# Fitting a minibinder to a Knr4/Smi1-like protein

The binder covers a surface of strands, loops and helix edges, where acidic side chains lie among aromatic ones. The target is a Knr4/Smi1-like domain-containing protein from Bacillota, and the binder is a 70-residue minibinder.

Target sequence: MNGLDKAIEHLNHAHLDALLNPPTNDMILEHLKKEMGHIPADYIEFLKQCNGLTLYHSGDYCLFDAQEILSFHFSNDNLLCRSAWKIGYWMGYDIVINVDDIEKEYLYAGDCCSTDEFICVGNILNFIEEIVKNGGDPYWTINENQYRDFSKK

Starting binder: SRRRFYPEHDILFRYLRANPDMSREEAVDLVRRLYGGDPDLLAFLLRKLRKRYRRREAYERRNRRYRRRR

Folding the sequences together gives this model.
Amino acid sequence: MNGLDKAIEHLNHAHLDALLNPPTNDMILEHLKKEMGHIPADYIEFLKQCNGLTLYHSGDYCLFDAQEILSFHFSNDNLLCRSAWKIGYWMGYDIVINVDDIEKEYLYAGDCCSTDEFICVGNILNFIEEIVKNGGDPYWTINENQYRDFSKK
Amino acid sequence: SRRRFYPEHDILFRYLRANPDMSREEAVDLVRRLYGGDPDLLAFLLRKLRKRYRRREAYERRNRRYRRRR
Repeated sequence: MNGLDKAIEHLNHAHLDALLNPPTNDMILEHLKKEMGHIPADYIEFLKQCNGLTLYHSGDYCLFDAQEILSFHFSNDNLLCRSAWKIGYWMGYDIVINVDDIEKEYLYAGDCCSTDEFICVGNILNFIEEIVKNGGDPYWTINENQYRDFSKK
Repeated sequence: SRRRFYPEHDILFRYLRANPDMSREEAVDLVRRLYGGDPDLLAFLLRKLRKRYRRREAYERRNRRYRRRR
């Protein structure tokens, strides 16, 4: 069992009312990979195991399924720059991968509508582990993080 | 104008998690009462509430459809 499998299992047993979406078919994942260009391999592995998730039966704690990622990116509601892909919504923060800014830690949390700053929150394994540790709460608001501007302007 | 992190953002969403049935109007009234003395914070939190309640409605519609299909 790799670290990601274990982290997802811990999340499911952490009493957070987690709803884990079943895996999606490979055609949808290949479409997402084609449109994003450079999606982190561990994030793809996450989607193969769990095609998005929610906590607390709530839209406030959500990692999007692959189709939702695609749909939002190309919607008129998306105010992010073209390379930035919203992959979740978490307690009022947008969770983003910027395919032109892929490093070992590639997830960012911020607000695409009124602020230009995004805070690095790790990779998907880090995110899940920290979310479990913190009961679903943002862990990125108490640490120093690299800030990025992903807004259209 | 200055961009800054607002701890009140996280406090608000933890409160909403503990009070899942709070209406938009009730949440707006709460935020105005608690933070009305800080216009930048108030505007920030009111914008977060508008986005949150729009998303909540969409999320609930999606989940009702999925349950009916099952």

All structures and outcomes here are predicted, and none has been measured. Each design mutates the running best, initially the starting binder, and is compared with it.

## Design 1

Problem: Does N63Y leave binding intact?

Solution: Yes, and predicted binding improves. Neither side chain at this helix 3 position touches the target steadily. The binder's Arg55 and Arg62 gain packing against target Phe64 and Glu68, so the benefit may be indirect. N63Y is carried forward.

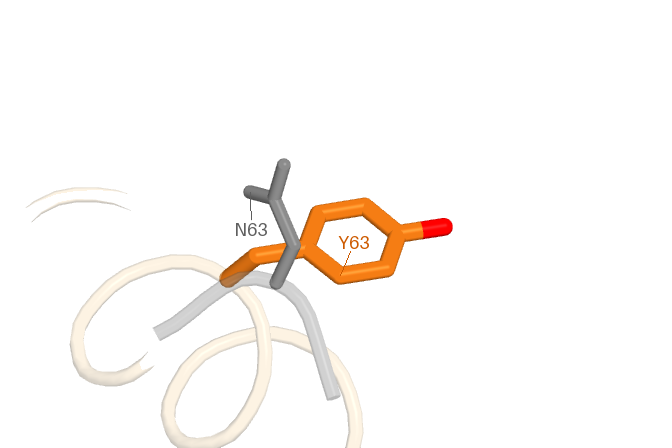
N63Y, with the old side chain gray and the new orange; target residues, blue in other close-ups, are too distant to appear. Only one of the repeated predictions is pictured each time, with dashes for its possible hydrogen bonds; the description keeps to bonds found in a majority of the models.

## Design 2

Problem: What follows from F13Y, K48V, R52K and R62V?

Solution: Decline, predicted to be large. The binder adopts a different pose, losing salt bridges to target Asp111, Asp60, Asp65 and Glu68. Removing two positive charges probably suits this acidic surface poorly, though no mutation is isolated.

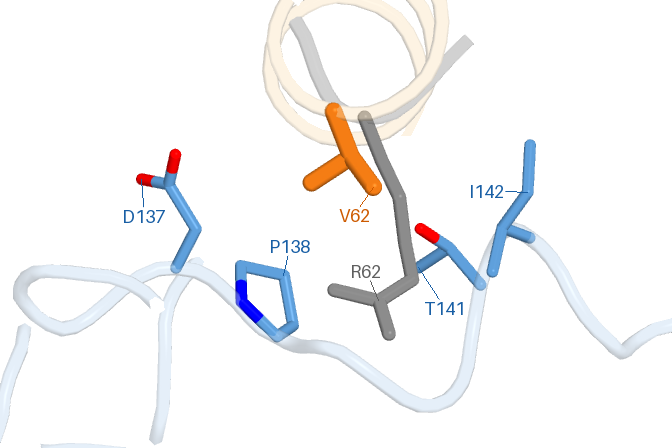
R62V near target Asp137, Pro138 and Ile142, with the old binder overlaid on the new pose.

## Design 3

Problem: Are F13M and R52H expected to enhance or reduce affinity?

Solution: They are expected to reduce it. In helix 1, Met13 loses phenylalanine's contact with target Gly92. In helix 3, His52 offers target Asp60 a hydrogen bond in place of a salt bridge. Either loss could matter.

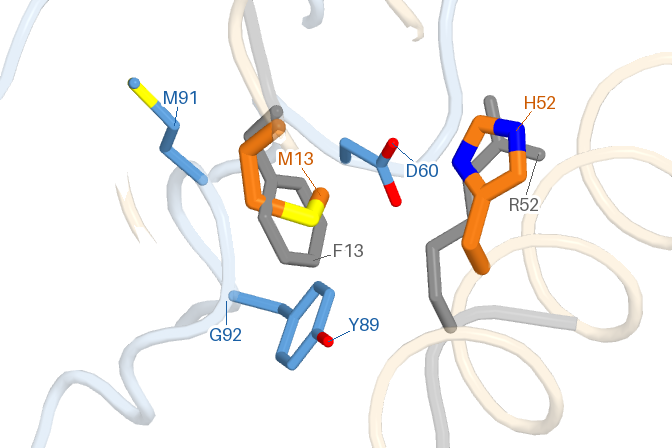
F13M and R52H beside target Asp60, Met91 and Gly92.

## Design 4

Problem: How do I11E, F13M, R47H and R55Y affect affinity?

Solution: Predicted affinity falls sharply. The binder's His47 and Tyr55 give up salt bridges to target Asp111 and Glu68, while its Met13 reaches only target Met91. Position 11 makes no lasting contact either way. The cost may be shared.

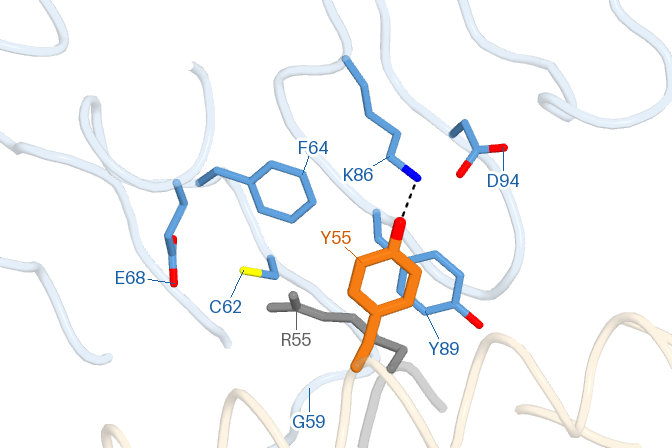
R55Y among target Phe64, Glu68, Lys86 and Tyr89.

## Design 5

Problem: Is binding preserved, improved or reduced following F13Y, R47M, K51L and R52K?

Solution: Greatly reduced, in the prediction. The binder's Tyr13 adds a hydrogen bond to target Tyr89, and its Lys52 still pairs with target Asp60. However, the uncharged replacements at 47 and 51 lose salt bridges to target Asp111 and Asp94, which may explain why the pose shifts.

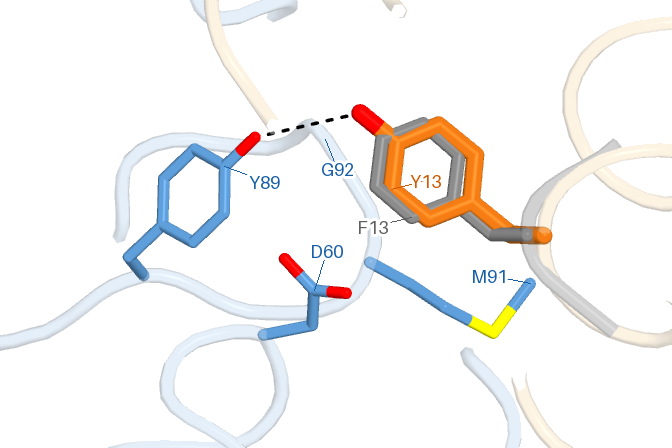
F13Y beside target Asp60, Tyr89 and Met91.

## Design 6

Problem: Does R47K leave binding intact?

Solution: Yes, predicted binding is essentially untouched. This helix 3 lysine still rests against target Cys113 but lacks arginine's salt bridge to target Asp111, suggesting that bridge is dispensable. The mutation is not kept.

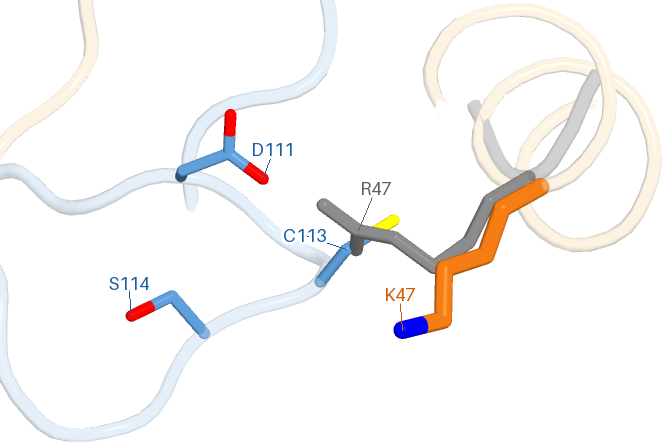
R47K near target Asp111 and Cys113.

## Design 7

Problem: What verdict describes the consequence of R55Y?

Solution: Decline, as modelled. The binder's Arg55 hydrogen-bonds to the backbone of target Gly59, pairs with target Glu68 and lies against target Cys62, Phe64 and Tyr89. Tyrosine here only grazes target Phe72 and Lys86, apparently too little to compensate.

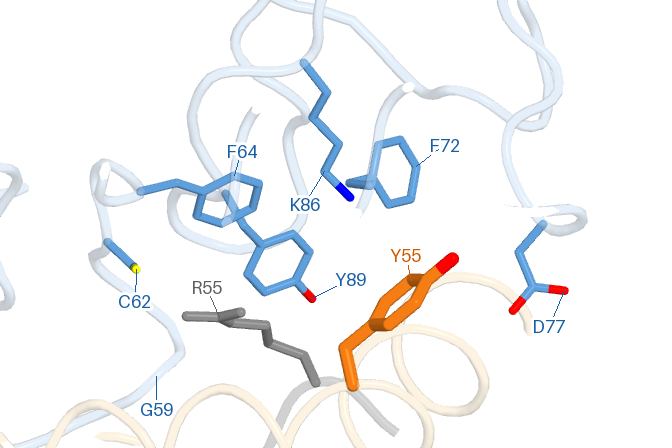
R55Y among target Phe64, Phe72, Lys86 and Tyr89.

## Design 8

Problem: Is R55W expected to enhance or reduce affinity?

Solution: A reduction is expected. Tryptophan keeps the bond to target Gly59 and the packing against target Phe64 and Tyr89. Its neutral ring cannot form the salt bridge to target Glu68, which may contribute.

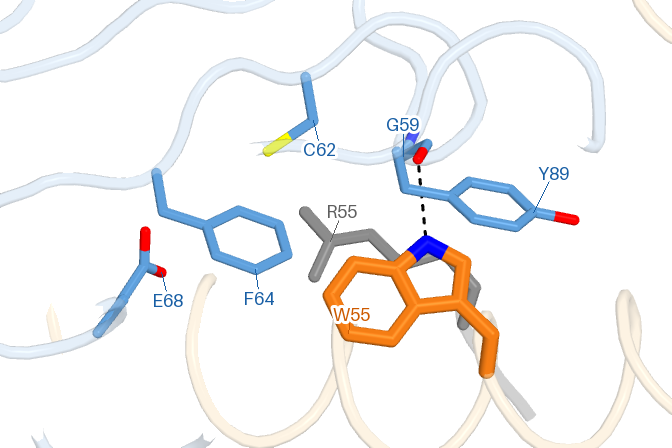
R55W beside target Gly59, Phe64, Glu68 and Tyr89.

## Design 9

Problem: What effect do R55Y and R62K have on affinity?

Solution: Computed affinity increases. The binder's Tyr55 now hydrogen-bonds to target Lys86 and lies against target Tyr89. Further along helix 3, Lys62 retains arginine's salt bridges to target Asp65 and Glu68. R55Y alone loses the Asp65 bridge and fares worse, so lysine seems to accommodate the tyrosine better. Both mutations are carried forward.

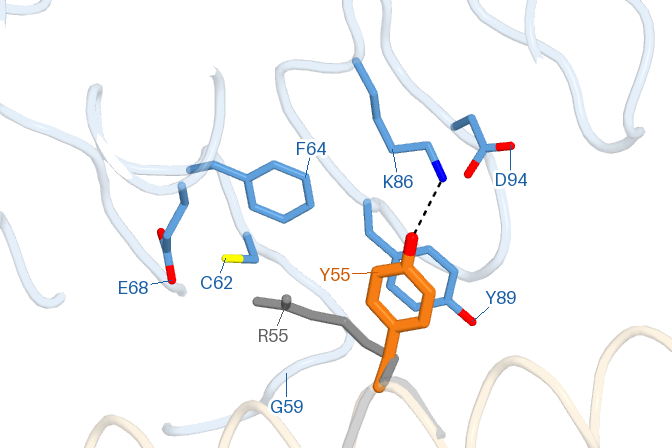
R55Y among target Glu68, Lys86, Tyr89 and Asp94.

## Design 10

Problem: Is binding preserved, improved or reduced following D10N?

Solution: Predicted binding is much reduced. In helix 1, Asp10 hydrogen-bonds to target Tyr93 and Thr141. Asparagine loses both bonds and meets target Asp137 in a shifted pose, suggesting that they help position the helix.

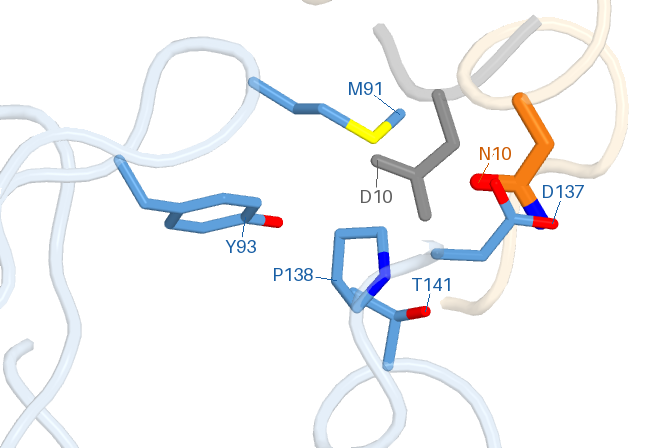
D10N near target Tyr93, Asp137 and Thr141.

## Design 11

Problem: Do D10P, R17G, K51Y and K62Y leave binding intact?

Solution: No, they severely impair modelled binding. Position 10 loses its hydrogen bonds, salt bridges to target Asp137, Asp94, Asp65 and Glu68 disappear from the other three positions, and the pose moves. Proline and glycine may also destabilize helix 1.

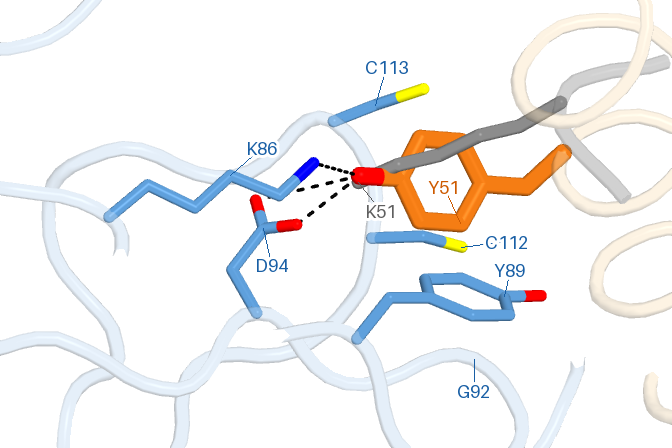
K51Y beside target Tyr89, Asp94, Cys112 and Cys113.

## Design 12

Problem: What follows from F13M?

Solution: Decline, predicted to be steep. The binder's Phe13 spans target Asp60, Met91 and Gly92, whereas methionine touches only Met91. A broad, rigid ring probably fills this site better than a flexible chain.

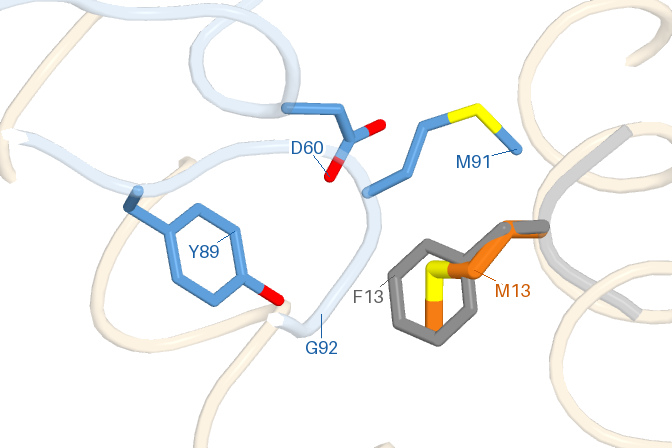
F13M against target Asp60, Met91 and Gly92.

## Design 13

Problem: Are H9L, D10N, K48A and R67G expected to enhance or reduce affinity?

Solution: They are expected to enhance it, and all four are carried forward. Unlike in design 10, the binder's Asn10 keeps the hydrogen bonds to target Tyr93 and Thr141. Its Leu9 rests on that same tyrosine, although positions 9 and 48 both lose bonds to the target backbone. Loop position 67 still has no steady contact. Elsewhere, binder Arg2 gains a salt bridge to target Asp111. Helix 1 may be settling differently, but no single mutation can take the credit.

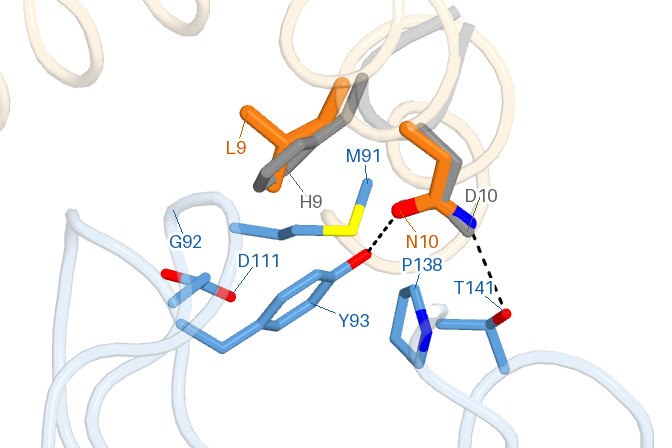
D10N and H9L near target Met91, Tyr93 and Thr141.

## Design 14

Problem: How do R3Y and R17K affect affinity?

Solution: No discernible effect is predicted. In helix 1, Tyr3 loses bonds to the backbone of target Glu117 and Phe118 but gains one to target Tyr147. Binder Lys17 leaves target Tyr61 yet still pairs with target Asp137. These exchanges may balance out, and neither mutation is kept.

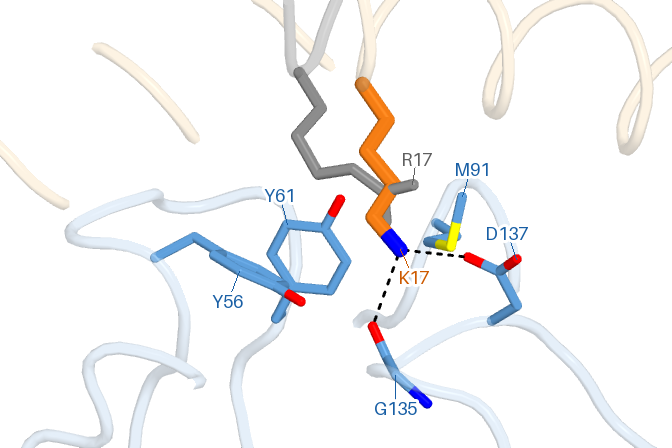
R17K among target Tyr56, Tyr61, Gly135 and Asp137.

## Design 15

Problem: Is binding preserved, improved or reduced following A48D and K62R?

Solution: Sharply reduced, as computed. The binder's Asp48 brings a negative charge close to target Asp111, probably causing repulsion. Its Arg62 pairs with target Glu68 but misses target Asp65, echoing design 7. Both changes may contribute.

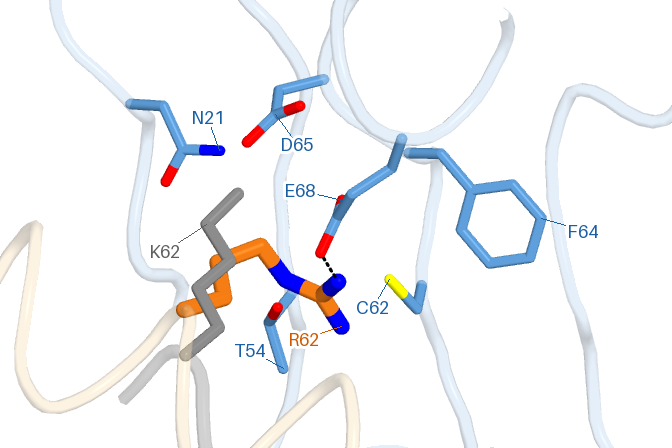
K62R near target Asp65 and Glu68.

## Design 16

Problem: Do A48K and R52Y leave binding intact?

Solution: No, predicted binding suffers greatly. The binder's Tyr52 still touches target Asp60 but cannot keep the salt bridge. Its Lys48 bonds to target Gly92 and Asp111, while its Arg2 and Tyr6 lose contacts with that aspartate. The lost charge at 52, or competition for target Asp111, could be responsible.

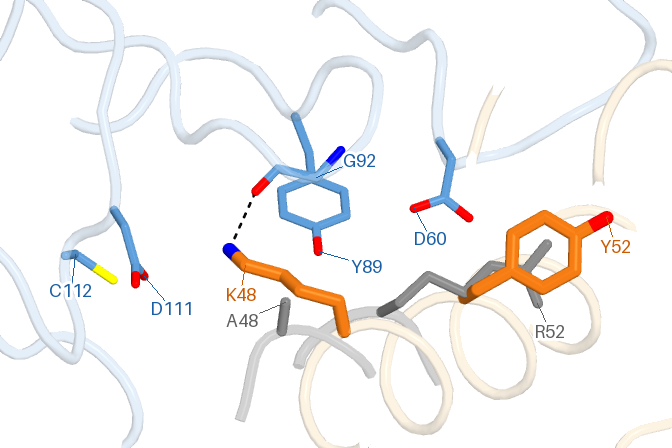
A48K and R52Y beside target Asp60, Gly92 and Asp111.

## What the target wants

Design 13 is the overall best, with a confidently modelled interface and far better predicted binding than the start. It carries H9L, D10N, K48A, R55Y, R62K, N63Y and R67G.

Final binder: SRRRFYPELNILFRYLRANPDMSREEAVDLVRRLYGGDPDLLAFLLRALRKRYRYREAYERKYRRYGRRR

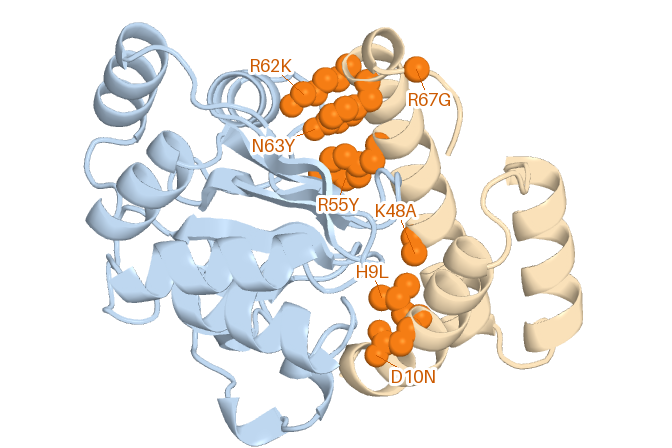
The final complex, with the target pale blue, the binder pale orange and side chains changed from the start as orange spheres.

On binder helix 1, the predictions favor phenylalanine at 13 over target Met91 and Gly92, a hydrogen-bonding side chain at 10 for target Tyr93 and Thr141, and a positive charge at 17 for target Asp137. The binder's Arg2 and Tyr6 also engage target Asp111, though neither is varied.

On helix 3, they favor positive side chains at 51, 52 and 62, facing target Asp94, Asp60 and the Asp65/Glu68 pair respectively, although this evidence comes from combined mutations. Tyrosines at 55, 59 and 63 add packing and hydrogen bonds, and position 47 accepts arginine or lysine.

The predictions argue against methionine at 13, an acid at 48, helix breakers at the interface and removing several salt bridges at once. Context matters too: R55Y and D10N each lower predicted affinity alone, so they are favored only alongside the mutations that accompany them in the final binder.